# Nanobody design review: protein adenylyltransferase

The target is a protein adenylyltransferase.

Target sequence: MEDLKKIIVPVLRRYGVRRAAVFGSFARGEAREDSDLDIIVEFEEGRSLLDLAGLKVELEDVLGRRVDVVTYGSLHPLLRERVLKEEKRIL

Starting nanobody sequence: QVQLVESGGGLVQPGGSLRLSCAASGFPFDIYRMSWVRQAPGEGFEWVSSILRGFPPQDGDSAKGRFTTSRDDAKNTLYLQMSNLQPEDTGVYYCATGLNRKRPGSGRSWGQGTQVTVSS

Predicted starting complex, target first:
Amino acid sequence: MEDLKKIIVPVLRRYGVRRAAVFGSFARGEAREDSDLDIIVEFEEGRSLLDLAGLKVELEDVLGRRVDVVTYGSLHPLLRERVLKEEKRIL
Amino acid sequence: QVQLVESGGGLVQPGGSLRLSCAASGFPFDIYRMSWVRQAPGEGFEWVSSILRGFPPQDGDSAKGRFTTSRDDAKNTLYLQMSNLQPEDTGVYYCATGLNRKRPGSGRSWGQGTQVTVSS
Repeated sequence: MEDLKKIIVPVLRRYGVRRAAVFGSFARGEAREDSDLDIIVEFEEGRSLLDLAGLKVELEDVLGRRVDVVTYGSLHPLLRERVLKEEKRIL
Repeated sequence: QVQLVESGGGLVQPGGSLRLSCAASGFPFDIYRMSWVRQAPGEGFEWVSSILRGFPPQDGDSAKGRFTTSRDDAKNTLYLQMSNLQPEDTGVYYCATGLNRKRPGSGRSWGQGTQVTVSS
């Protein structure tokens, strides 16, 4: 986890992310070599879908694996509680 | 601007050794997962290995036991030490970023490649 944070956090800061956590298989300790990385983020004000798309692309380039990036505001209310309960904060 | 430049290829006899280098510039090399990929004449791309800082290298079947992948982040350089080379190792060797090992041709940035020829 600490090695992963050292790689991800610099990228997150370049894209104006002020809060971030992993969820899904990486948060549960069930990730496999081919598992997607699920990240939930909160951008600073004034950021757009272009920033989200750019963040996803660069994280995938950096990590060499599929990365799903979502925002706290985009979560369906029924899933929000589950994600917030299982998330592991990285920023 | 991203630049990747491979070197160190050449002609060797079976059983020989080569050390390939990939000089990188234009991006934060130290946080990027770097990969080696090769292409034999008339064949598709084959993933050779990948390395991410802080983690053991991941090796493809062709590399296990014979090739060692390493990186020097202070010099922005990726290395491939090849030993016990055989004629089937002949091909062009590329370094790449953004590569999904399940789809070896999927890399986002590529070098020009360096030719390795193993002839009996």

All structures and changes in binding described here are computed predictions, not measurements.

## 1. P28Y/G98A

Making P28Y/G98A in the starting nanobody, the initial template, gives a poorer predicted binder. In the template, CDR1 Pro28 only grazes target Arg14, while CDR3 Gly98 forms a backbone-to-backbone hydrogen bond with target Asp61. The variant cannot be placed reliably on the target. An added methyl group may disturb the close backbone approach at position 98, but either replacement could be responsible.

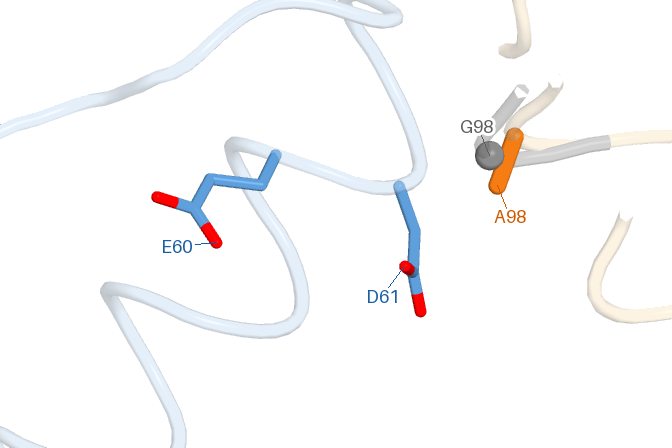
G98A near target Glu60 and Asp61, with the old side chain in gray, the new one in orange and target residues in blue. Throughout, dashed lines are the polar contacts of just the one model drawn; the text counts only contacts that most of the models share.

## 2. Y32P

The Y32P design is a poorer predicted binder than the template. CDR1 Tyr32 hydrogen-bonds to target Glu58 and lies against Asp61 and Val62. Proline removes both the aromatic ring and its hydroxyl, and it constrains the backbone. Any of these could matter, since the model offers no dependable arrangement for the variant.

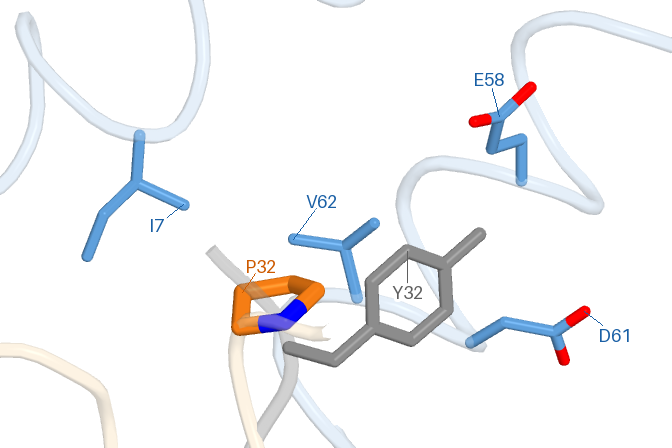
Y32P laid onto the template's pose, with target Ile7, Glu58, Asp61 and Val62.

## 3. R53Q

R53Q also makes a poorer predicted binder. CDR2 Arg53 has only marginal contact with target Lys6 and Ile7, and where the glutamine design sits is uncertain. Removing a positive charge near a lysine might seem harmless, and the contacts do not explain the loss.

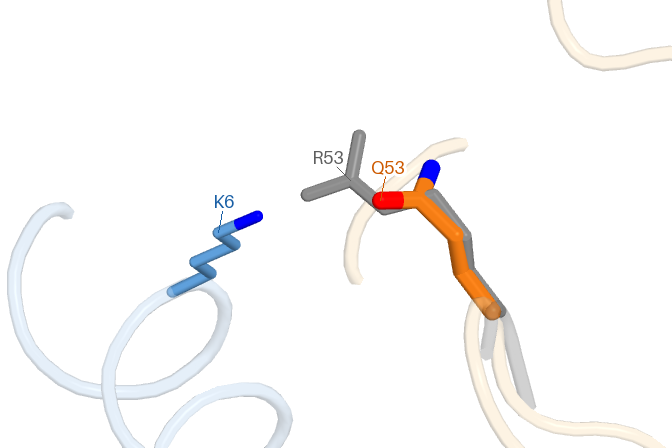
R53Q beside target Lys6.

## 4. Y32V

With Y32V, the nanobody is a poorer predicted binder. Valine is hydrophobic, but it cannot reproduce the tyrosine's hydrogen bond to target Glu58 and offers less surface to Asp61 and Val62. Lost reach is a plausible cause, though the new contacts remain unresolved.

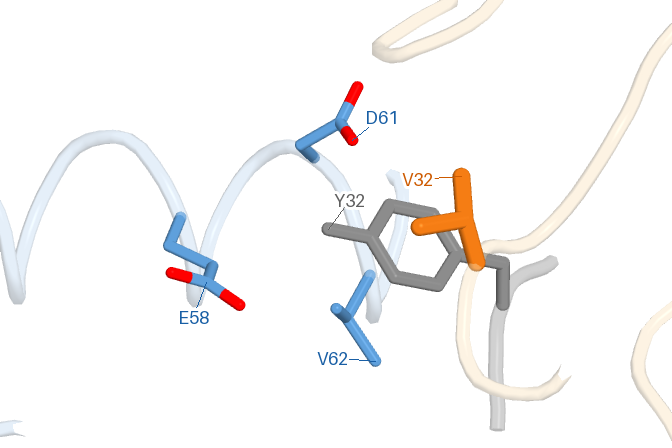
Y32V with target Glu58, Asp61 and Val62.

## 5. G98A/R108N

The pair G98A/R108N yields a poorer predicted binder. Both CDR3 positions engage target Asp61 in the template, Gly98 through its backbone and Arg108 through packing and a salt bridge. Asparagine is shorter and neutral, so it cannot keep that charge pairing. No trustworthy complex emerges, and because G98A is never tested alone, its share of the loss is unknown.

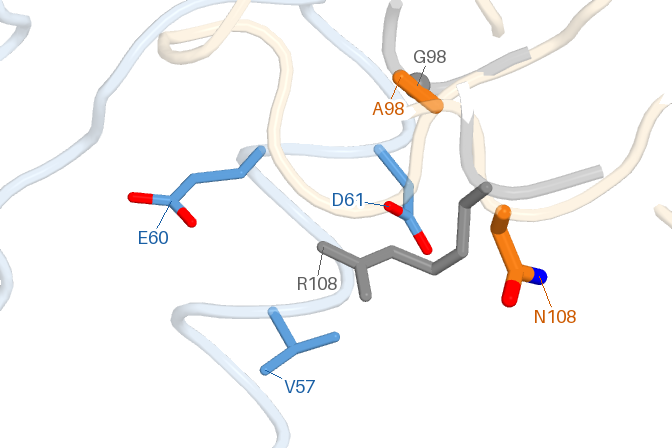
G98A/R108N overlaid on the template's pose, near target Val57, Glu60 and Asp61.

## 6. L52F

L52F produces a poorer predicted binder. CDR2 Leu52 rests against Ile7 on a target helix. Phenylalanine is also hydrophobic, but its broad, rigid ring may fit this space less well. That is an inference, as the variant's binding geometry is unclear.

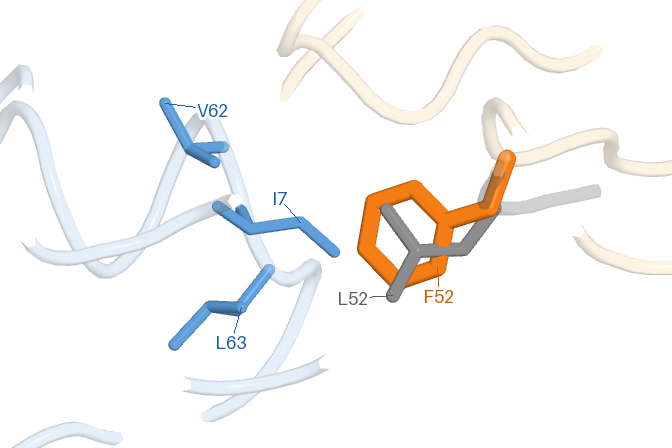
L52F near target Ile7, Val62 and Leu63.

## 7. Y32W/F55K

The design carrying Y32W/F55K is a poorer predicted binder. Tryptophan enlarges the ring at binder position 32 and lacks the hydroxyl that bonds to target Glu58. CDR2 Phe55 lies against target Asp3, where lysine could in principle form a salt bridge, but the prediction is too uncertain to show one. The two effects cannot be separated.

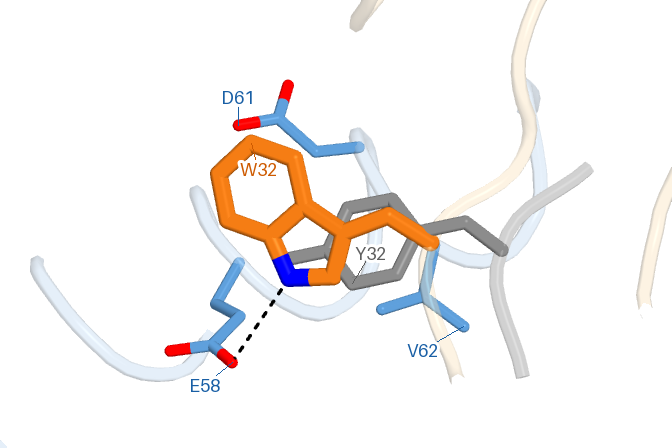
Y32W with target Glu58, Asp61 and Val62.

## 8. Q58R

Q58R leaves the nanobody a poorer predicted binder. CDR2 Gln58 contacts Glu33 in a target loop and hydrogen-bonds to it. Arginine offers a complementary charge, yet the design finds no convincing placement. Glutamine's length and bonding geometry may matter more here than charge.

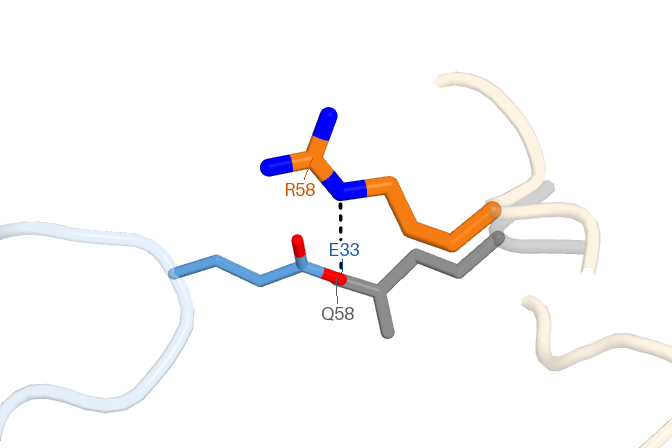
Q58R beside target Glu33.

## 9. I31M

I31M results in a poorer predicted binder. CDR1 Ile31 makes hydrophobic contact with target Ile7. Methionine is longer, unbranched and more flexible, so it may fill that space less snugly, although no reliable structure is available to confirm this.

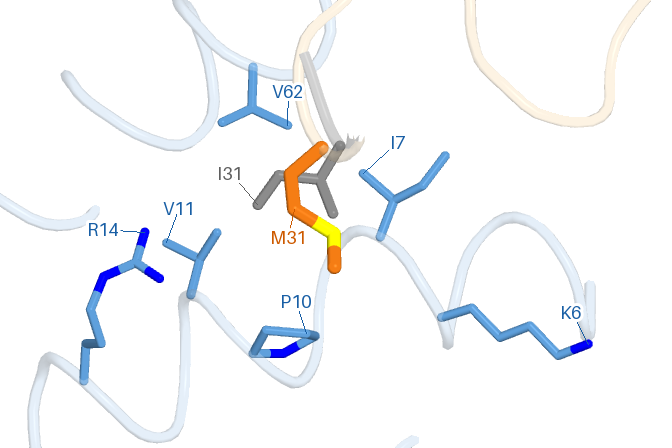
I31M laid onto the template's pose, among target Lys6, Ile7, Pro10, Val11, Arg14 and Val62.

## 10. G54K

The G54K design is a poorer predicted binder, so the starting nanobody remains the template. CDR2 Gly54 only skims target Asp3, and the model cannot establish whether lysine would reach that carboxylate. The loop may need glycine's small size or backbone freedom.

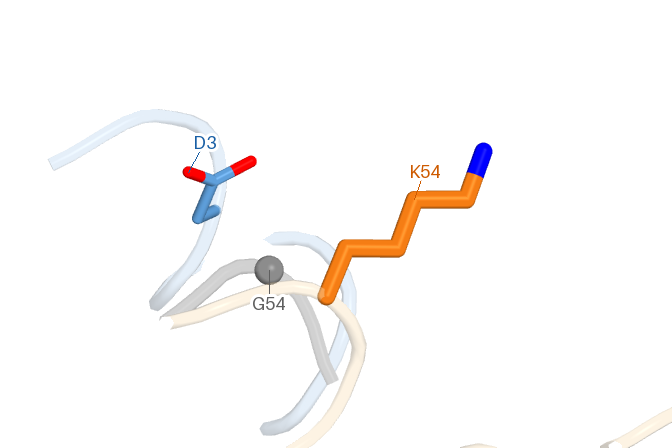
G54K superimposed on the template's pose, near target Asp3.

## 11. L99I

L99I gives a much better predicted binder and becomes the template. This CDR3 residue makes only glancing contact with target Gly64, whether it is leucine or isoleucine, so direct contacts do not explain the gain. Moving the side-chain branch closer to the backbone might favor a useful loop shape next to binder Gly98, but that is conjecture.

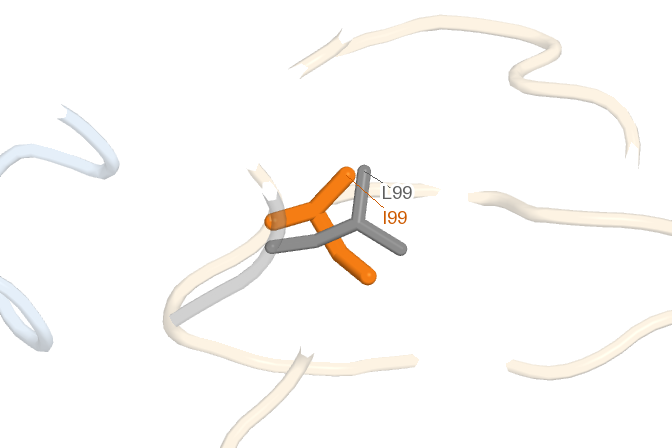
L99I, with no target residue close enough to be drawn.

## 12. Y32R

Against the template containing Ile99, Y32R is a much poorer predicted binder. It gives up the tyrosine that bonds to target Glu58 and covers Asp61 and Val62, and its own contacts cannot be assigned with confidence. Acidic neighbors evidently do not suffice to favor arginine. Together with the proline, valine and tryptophan designs, this suggests that tyrosine's particular shape suits the site.

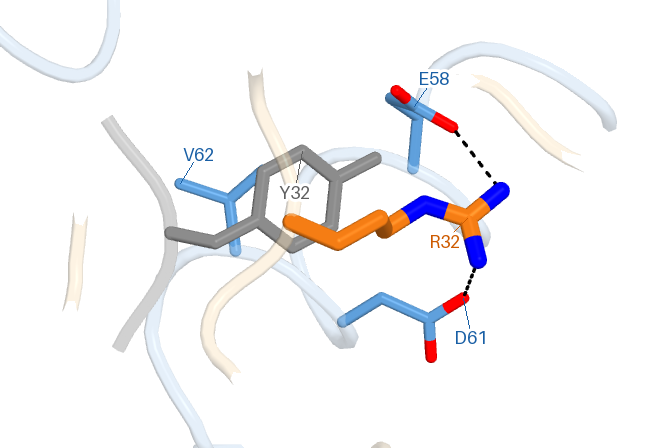
Y32R with target Glu58, Asp61 and Val62.

## 13. K102R

K102R is a comparable predicted binder, and the template keeps its lysine. Either residue at this CDR3 position lies against Asp34 in a target loop and forms a salt bridge with it. The site appears to accept either long, positively charged side chain.

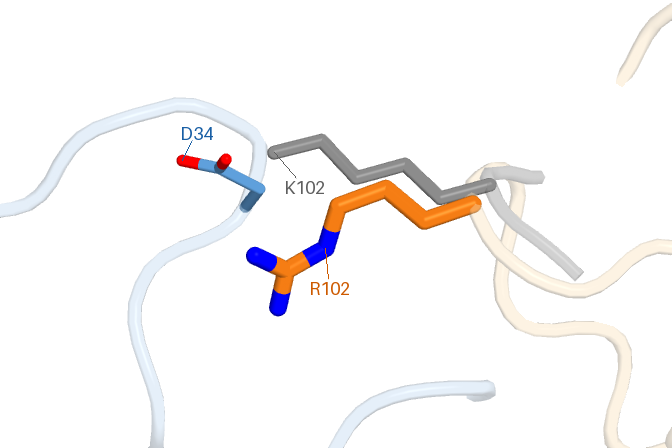
K102R beside target Asp34.

## 14. L52Q

L52Q makes a better predicted binder and is carried forward with L99I. Binder Gln52 retains leucine's contact with target Ile7 and adds a hydrogen bond to the backbone of target Val62. Binder Phe55 also comes to rest against Ile7. Unlike the phenylalanine tried here, glutamine combines a slender chain with a hydrogen-bonding tip, which probably lets it use both the hydrophobic surface and the nearby backbone.

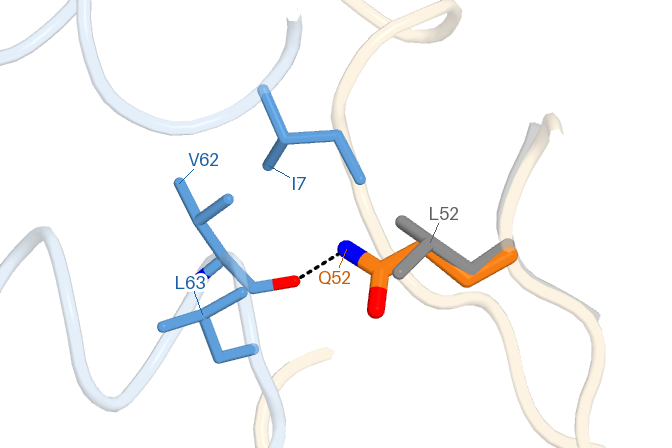
L52Q near target Ile7, Val62 and Leu63.

## 15. I31V

With I31V, the design is a much poorer predicted binder, and Ile31 stays. In the current template, this isoleucine sits against both target Ile7 and Val62. Valine, shorter by a single carbon, merely brushes those residues and Lys6. Since methionine also fares poorly, the position seems to need both the reach and the branching of isoleucine.

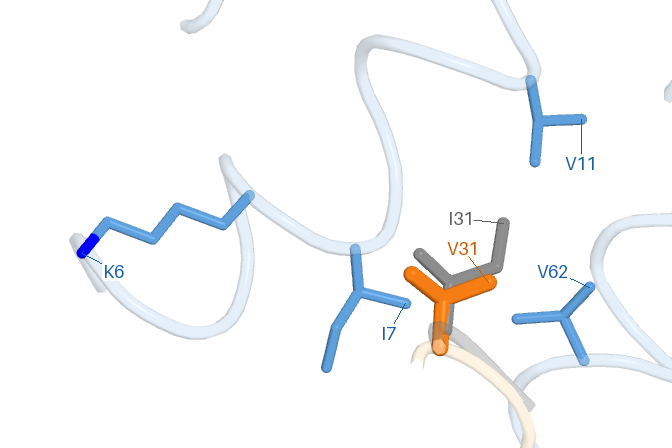
I31V among target Lys6, Ile7, Val11 and Val62.

## 16. R33K/R53M

The R33K/R53M design is a better predicted binder, and both replacements are kept. In CDR1, Lys33 preserves arginine's backbone-to-backbone hydrogen bond with target Val62, its contact with Leu63 and its hydrogen bond to the Gly64 backbone, while adding packing against Gly64. In CDR2, Met53 settles against target Ile7, which Arg53 scarcely reached, although binder Phe55 loses its contact there.

A nonpolar side chain at position 53 plausibly suits Ile7, which would also fit the poorer result with polar glutamine. Neither replacement is tested alone, so the gain belongs to the pair.

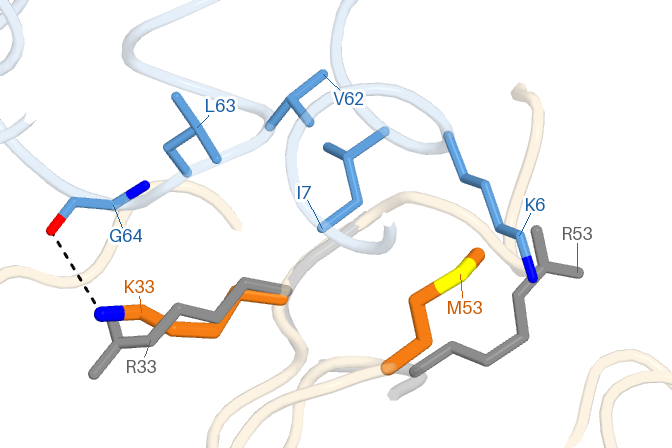
R33K/R53M with target Lys6, Ile7, Val62, Leu63 and Gly64.

## The resulting design

The best design overall carries R33K/L52Q/R53M/L99I. It is a much better predicted binder than the starting nanobody, and its interface is modelled with confidence.

Final sequence: QVQLVESGGGLVQPGGSLRLSCAASGFPFDIYKMSWVRQAPGEGFEWVSSIQMGFPPQDGDSAKGRFTTSRDDAKNTLYLQMSNLQPEDTGVYYCATGINRKRPGSGRSWGQGTQVTVSS

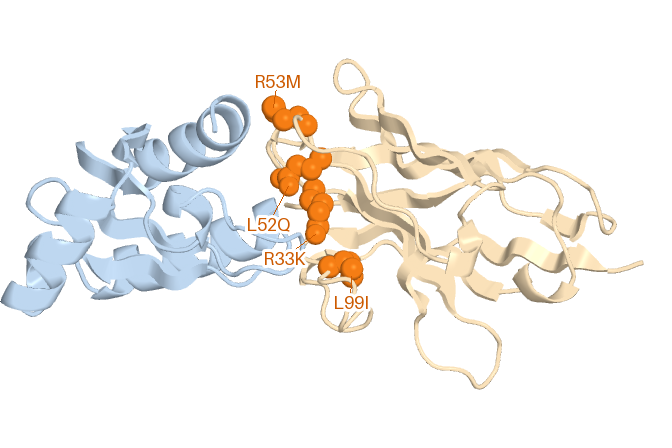
The whole final complex, with the target in pale blue, the binder in pale orange and side chains that differ from the start as orange spheres.

## What this target wants from a binder

The predictions favor closely fitted packing around target Ile7, supplied by binder Ile31, Gln52 and Met53. Position 31 does best with isoleucine. Position 52 benefits from a slim side chain that can also hydrogen-bond, and position 53 appears to suit a flexible, nonpolar one.

They also favor hydrogen bonds to the target backbone from Asp61 to Gly64. Binder Gly98 bonds to Asp61, Lys33 to Val62 and Gly64, and Gln52 to Val62. Around this stretch, binder Thr97 hydrogen-bonds to Asp61, Arg108 lies against Val57 and Asp61, and Tyr32 covers Asp61 and Val62. Tyrosine is preferred in every comparison at position 32, although its initial bond to target Glu58 is absent from the final model. Binder Ile99 is worth keeping for its large predicted gain, despite having little direct contact.

At the target's acidic loop, the models favor binder Gln58 for hydrogen bonding to Glu33, with Arg101 packed alongside, and either lysine or arginine at position 102 to pair with Asp34.

The predictions argue against replacing binder Tyr32, shortening or unbranching Ile31, and putting phenylalanine at position 52. Keeping Gly98 is prudent, though that evidence comes only from paired replacements. Adding positive charge simply because a target carboxylate is nearby is also disfavored: Y32R, G54K and Q58R each give a poorer predicted binder.